# Nanobody mutations against an HTH cro/C1-type domain-containing protein

The target, an HTH cro/C1-type domain-containing protein: MTEQFSRWDSAEYLKTEEDMANYLDACMEEAGDDPAFIAKALGTIARARGMTQVARDAGLSRESLYRALSGEGNPEFGTILKVVKALGLKLHAST

The starting nanobody, numbered sequentially along the chain: QVQLQESGGGLVQAGGSLRLSCAASGNIRKLLGIGWYRQAPGKEREFVAAIIVAGITGYADSVKGRFTISRDNAKNTVYLQMNSLKPEDTAVYYCASDNGEYWGQGTQVTVSS

This is the structural model for those sequences.
Amino acid sequence: MTEQFSRWDSAEYLKTEEDMANYLDACMEEAGDDPAFIAKALGTIARARGMTQVARDAGLSRESLYRALSGEGNPEFGTILKVVKALGLKLHAST
Amino acid sequence: QVQLQESGGGLVQAGGSLRLSCAASGNIRKLLGIGWYRQAPGKEREFVAAIIVAGITGYADSVKGRFTISRDNAKNTVYLQMNSLKPEDTAVYYCASDNGEYWGQGTQVTVSS
């Protein structure tokens, strides 16, 4: 059966690096203590940047990147840092 | 998990307005965005509007300028304000999460001429 409608993807709304950084900040504010939520948020940014290029820059296979950012796993923190760097983002702490 | 419940549908005259609501409950911290789709009889379900974290919104061209999507975080509810309604807007309206993981049951909107 041919699928006849397309679903929207939040990544379509992230056009600039500033959009992506603002999006991650808002997700961190919303539920930054929820690793599945934040992994999915990074996944949205990765799709906006291009999954193949992000995987290459992070030193991961596309499958490993998808799995790490699906929200269904428990990726190592080192993996998350590689992804954040590959996305061109910098982590910053505030109070 | 997450439950989405639409309300606010009904019968309205062309040129009129309706506001649809999508109430989210359950583990709503897994939601990165909520959007609206609609399906007219005999047609494919089509995207209408979405609002994601950070308040970014998007609209189908056919509804831009007439529909406004908004979110009330205190009530965990997303609204679709539909103005200047046309008979072509007649459809079942569904709310859904990002990538369609969770769907509401739908609410009928009928616009008579």

All structures and binding effects here were computed rather than measured, so they may be mistaken.

## 1. L32→M

Binder L32, in CDR1, rested against the target's helical residues F37, K40 and A41. With L32→M, predicted engagement remained steady. Methionine reached the same residues, suggesting that one flexible hydrophobic side chain could replace another here. The starting design remained the template.

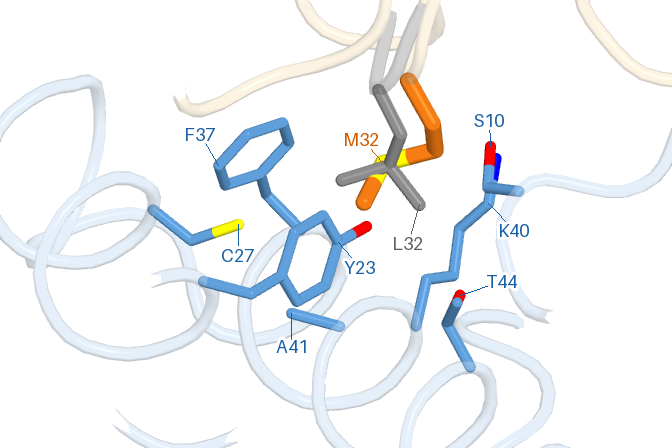
L32→M near target F37, K40 and A41, with the old side chain gray, the new one orange and target residues blue. These views use one predicted model apiece and draw its polar contacts as dashes; the text counts only contacts that most of the models share.

## 2. S97→G

Binder S97, in CDR3, only grazed target W8. The S97→G mutant kept the template's predicted binding strength. Glycine was just as peripheral, so the serine hydroxyl probably contributed little. The template was unchanged.

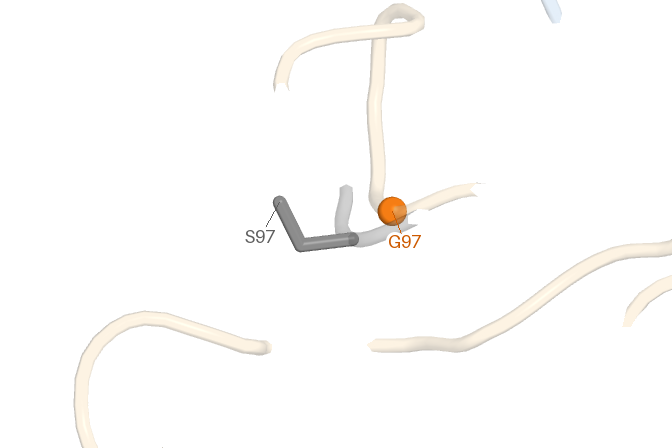
S97→G, with no target residue close enough to draw.

## 3. G35→S and G58→F

Binder G35 in CDR1 brushed target W8, and G58 in CDR2 brushed target Y13. Together, G35→S and G58→F left the nanobody binding no differently in the prediction. S35 made no steady contact, while F58 lay against both target aromatics. Salt bridges from binder R29 and R71 to target D33 and E30 disappeared, perhaps offsetting that packing. Neither mutation was kept.

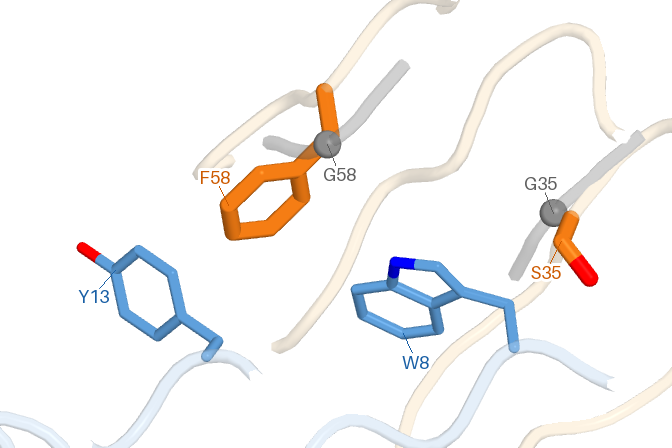
G58→F and G35→S with target W8 and Y13.

## 4. L32→F and A96→L

Binder L32 contacted target F37, K40 and A41, while A96 in CDR3 hardly reached target W8. Engagement likely held steady with L32→F and A96→L. F32 added target C27 to its contacts and L96 met target F5, so there seemed to be room for more bulk but no clear reward. The template stayed.

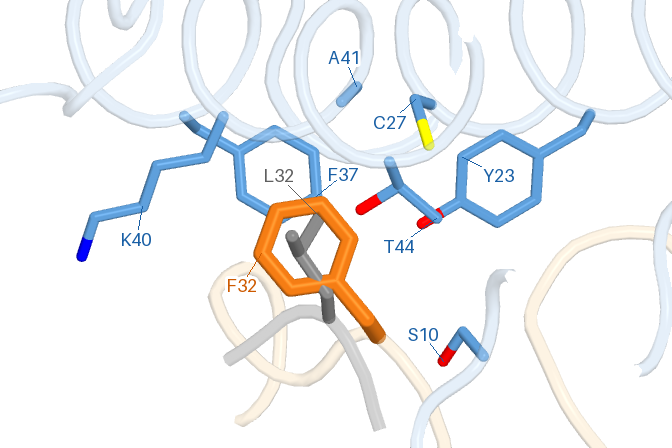
L32→F among target residues including C27, F37, K40 and A41.

## 5. L31→M and A96→D

Binder L31 in CDR1 skimmed target F37, and A96 skimmed target W8. The mutant with L31→M and A96→D matched the template's modelled strength. M31 stayed marginal. D96 paired with target R7, and binder K30 with target D34, but the salt bridges from binder R29 and R71 were lost. This looked like an even trade, and it was not carried forward.

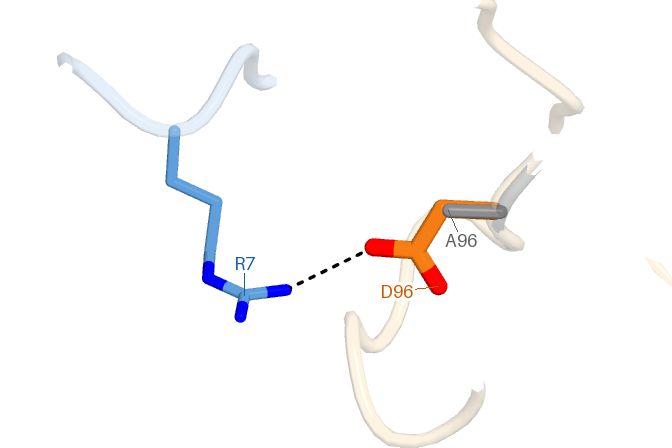
A96→D beside target R7.

## 6. I56→F and G58→N

In CDR2, binder I56 leaned on target Y13, which G58 only brushed. I56→F with G58→N was predicted to make the nanobody bind worse. No reliable pose emerged, so contacts could not explain the drop or assign it to either mutation. The template stood.

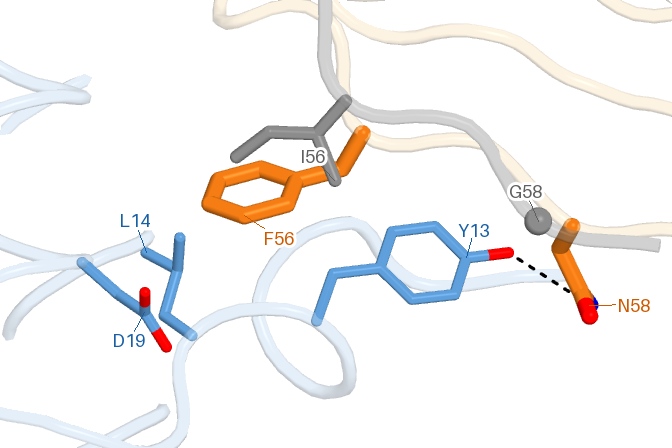
I56→F and G58→N with target Y13, L14 and D19.

## 7. L31→M

Binder L31, at the fringe of target F37, was now changed alone. The L31→M mutant's engagement likely stayed level. Methionine made equally little contact, and the salt bridge from binder K30 to target D34 reappeared without evident benefit. The template kept its leucine.

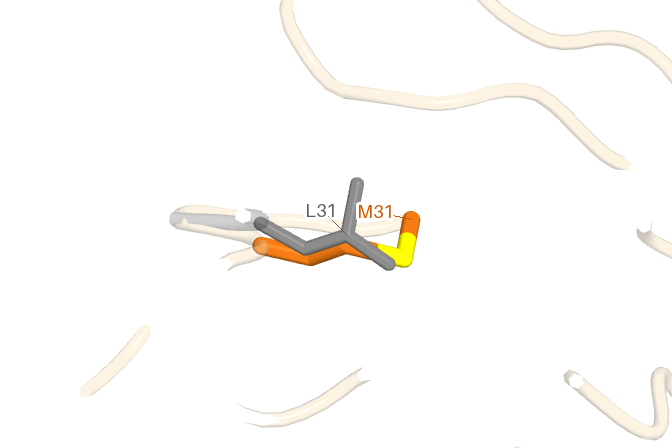
L31→M, with no target residue within drawing range.

## 8. I34→L and I56→F

Binder I34 in CDR1 lay at the edge of target W8, and I56 rested on target Y13. With I34→L and I56→F, the predicted interaction gained strength, and this mutant became the template.

L34 remained peripheral, whereas F56 spread across target Y13, L14 and D19. Binder V53 also met target Y23, as it had in several neutral mutants. The broad ring plausibly covered more surface, though neither mutation was tested alone. The result also cast suspicion on G58→N in mutant 6.

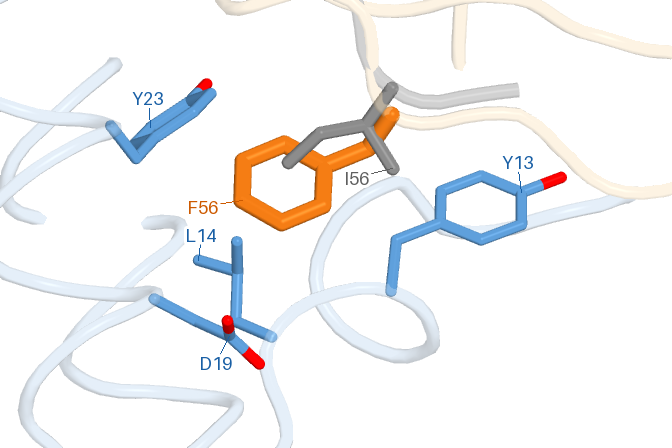
I56→F with target Y13, L14, D19 and Y23.

## 9. I52→L

Binder I52, in CDR2, nestled against target S10, Y13 and Y23. I52→L made the nanobody bind worse in the model. Leucine kept S10 and Y23 but exchanged Y13 for W8, and neighboring binder F56 also left Y13. Since the two side chains are isomers, shape probably mattered, with isoleucine's branch near the backbone fitting better. I52 was retained.

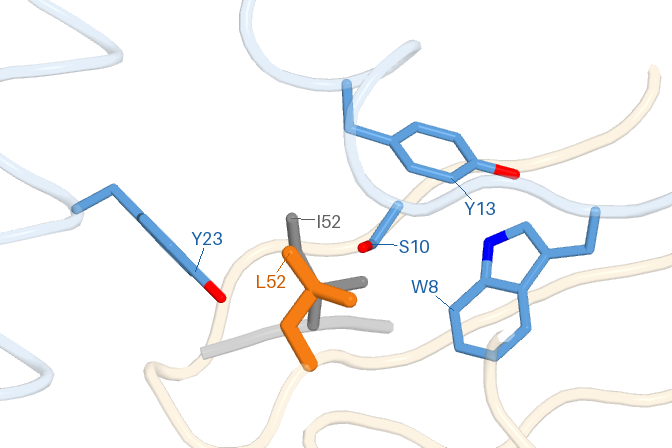
I52→L among target W8, S10, Y13 and Y23.

## 10. G35→P and A54→V

Binder G35 was marginally in contact with target W8, as was CDR2's A54 with target N22, Y23 and A26. Engagement likely faded with G35→P and A54→V. P35 pressed on W8 and V54 merely brushed A26, while binder Y37 lost its packing on W8 and binder I52 and F56 lost Y13. Proline's rigidity or valine's bulk may have disturbed the fit. Both were discarded.

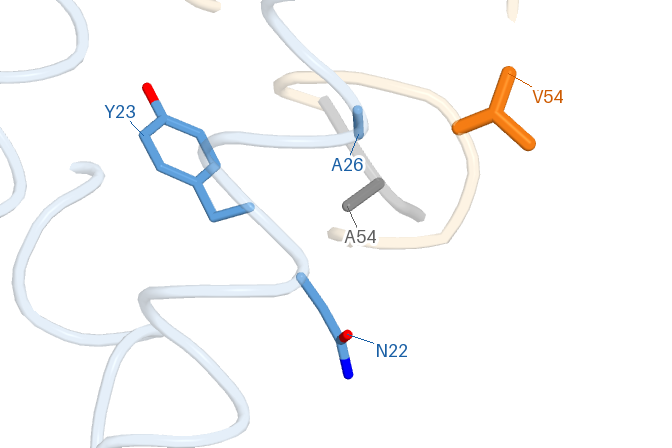
A54→V near target N22, Y23 and A26.

## 11. I52→E and E101→Y

Binder I52 contacted target S10, Y13 and Y23, and E101 in CDR3 formed a salt bridge with target K40. I52→E with E101→Y lost a great deal of predicted strength against the template, which stayed in place. There was no trustworthy pose. Burying a charge among aromatics could have been costly, as could removing the lysine's partner.

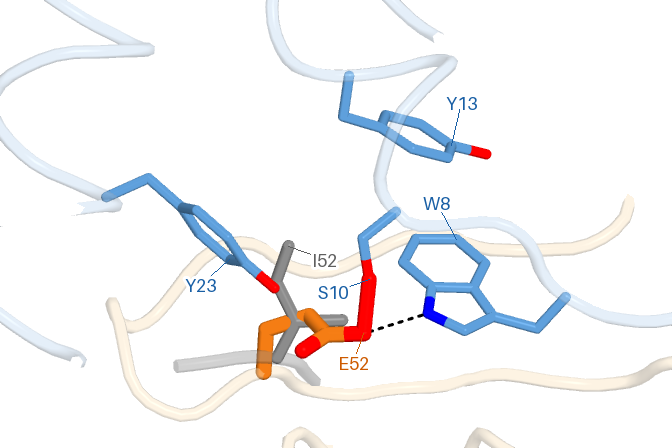
I52→E with target W8, S10, Y13 and Y23.

## 12. F56→R and D98→T

Binder F56 covered target Y13, L14 and D19. D98, in CDR3, lay against target W8 and hydrogen-bonded to the side chain and backbone of S10, close to the like-charged D9. F56→R with D98→T was predicted to make binding far worse.

The pose was too uncertain to interpret. Losing the aromatic ring, the hydrogen-bonding carboxylate or both might have been responsible. The template was unchanged.

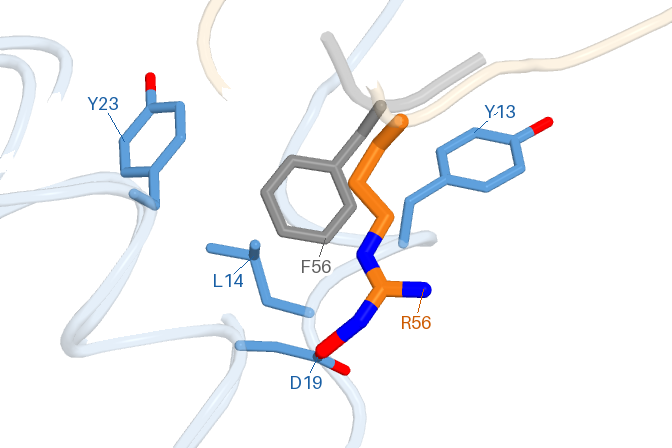
F56→R with target Y13, L14, D19 and Y23.

## 13. L32→V

Binder L32 still sat against target F37, K40 and A41. With L32→V, expected engagement remained steady. The shorter valine reached only F37, and binder V53 lost target C27. Alongside methionine and phenylalanine, this suggested that position 32 accepted hydrophobic residues of varied size. Leucine stayed.

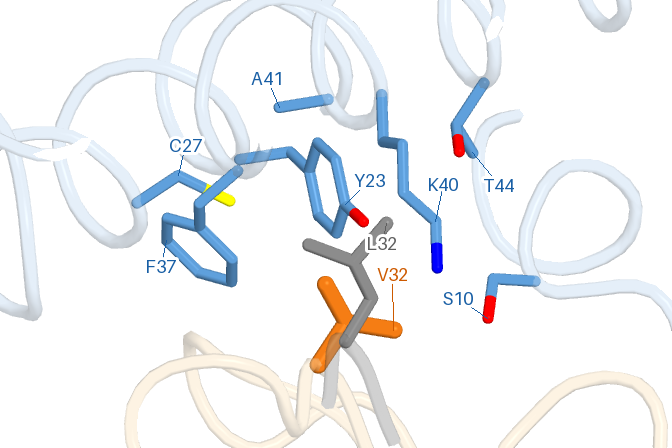
L32→V near target F37, K40 and A41.

## 14. A54→G and D98→E

Binder A54 skirted target N22, Y23 and A26, while D98 contacted target W8 and hydrogen-bonded to S10. The mutant with A54→G and D98→E gained greatly in predicted strength and became the template.

E98 kept those interactions, added packing on S10 and formed a salt bridge with target R47, although D9 remained close. G54 only brushed A26, and binder F56 shifted from target Y13 to Y23. Glutamate's longer reach may have helped, or glycine may have let CDR2 settle; their contributions were not separated.

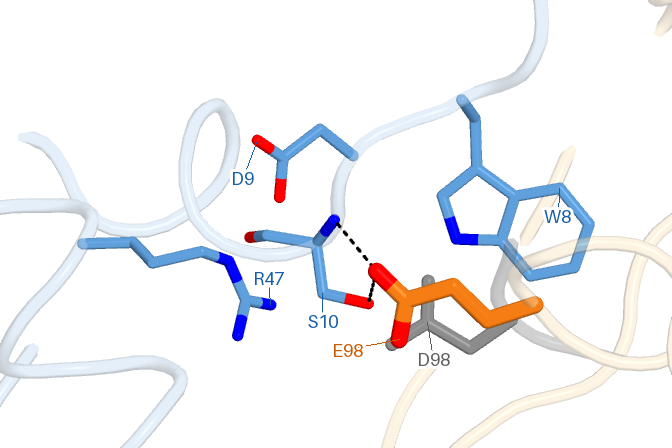
D98→E with target W8, D9, S10 and R47.

## 15. G33→T and V53→S

Binder G33 in CDR1 hardly contacted target W8, and V53 in CDR2 lay along target A26, C27 and E30. G33→T with V53→S made the nanobody bind far worse in the prediction. T33 pressed on W8, while S53 touched Y23 and hydrogen-bonded to E30. That bond may have been poor compensation for valine's nonpolar packing, or threonine may have crowded the tryptophan. Neither was kept.

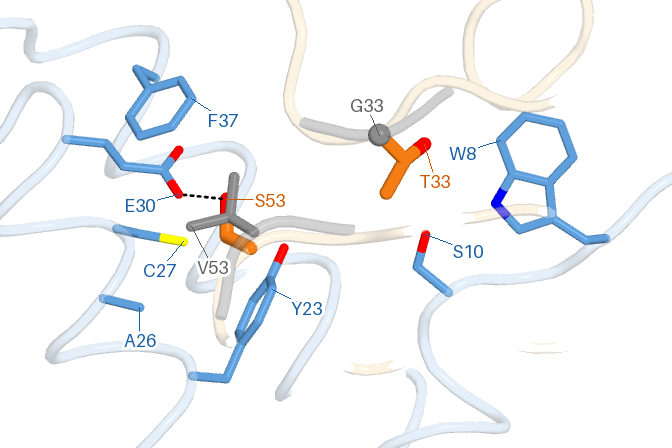
V53→S and G33→T with target residues including W8, Y23, A26, C27 and E30.

## 16. L34→T

Binder L34 made only glancing contact with target W8. With L34→T, engagement likely intensified, and the mutation was kept. The contacts did not explain why, since threonine was equally peripheral. Binder E98 moved away from the repulsive target D9 but also lost its R47 salt bridge and its bond to the S10 backbone, so neither interaction appeared essential.

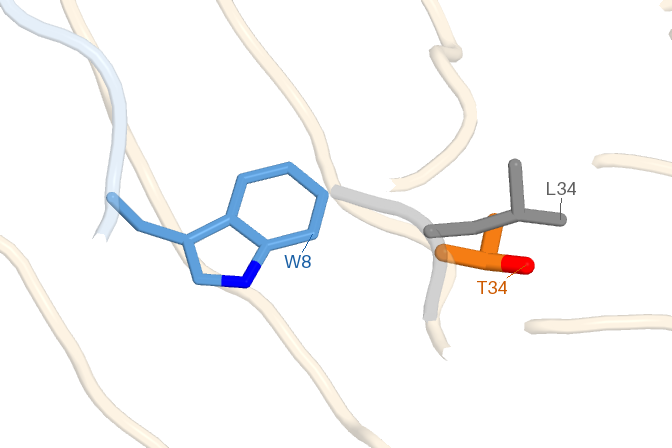
L34→T beside target W8.

## What the predictions favor

The best design carried I34→T, A54→G, I56→F and D98→E. It had a confidently modelled interface and was predicted to bind far better than the start.

Its sequence: QVQLQESGGGLVQAGGSLRLSCAASGNIRKLLGTGWYRQAPGKEREFVAAIIVGGFTGYADSVKGRFTISRDNAKNTVYLQMNSLKPEDTAVYYCASENGEYWGQGTQVTVSS

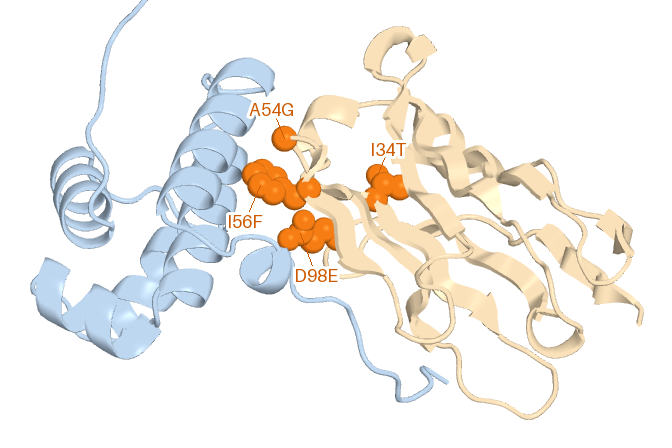
The final complex, with the target pale blue, the binder pale orange and side chains that differ from the start as orange spheres.

The predictions favor hydrophobic cover for the target's N-terminal aromatics. Binder Y37, R45 and W103 lay against target F5, and binder Y37, F47 and A50 against target W8, though none of these positions was varied.

In CDR2, they favor isoleucine at 52 against target S10, Y13 and Y23, nonpolar valine at 53 against A26 and C27, and an aromatic ring at 56 over L14, D19 and Y23. Glutamate at binder 98, hydrogen-bonded to target S10, was favored together with glycine at 54, and threonine was favored at 34. Binder position 32 accepted each hydrophobic residue tried against target F37. Binder R29, K30 and R71 complemented target D33, D34 and E30, although rearranging such salt bridges brought no gain.

The clearest thing to avoid is reshaping binder I52, where even leucine lowered predicted binding. Charges at 52 or 56, serine at 53, threonine at 98, and replacing the glycines at 33 or 35 with threonine or proline, respectively, also deserve caution, though each came paired with another mutation.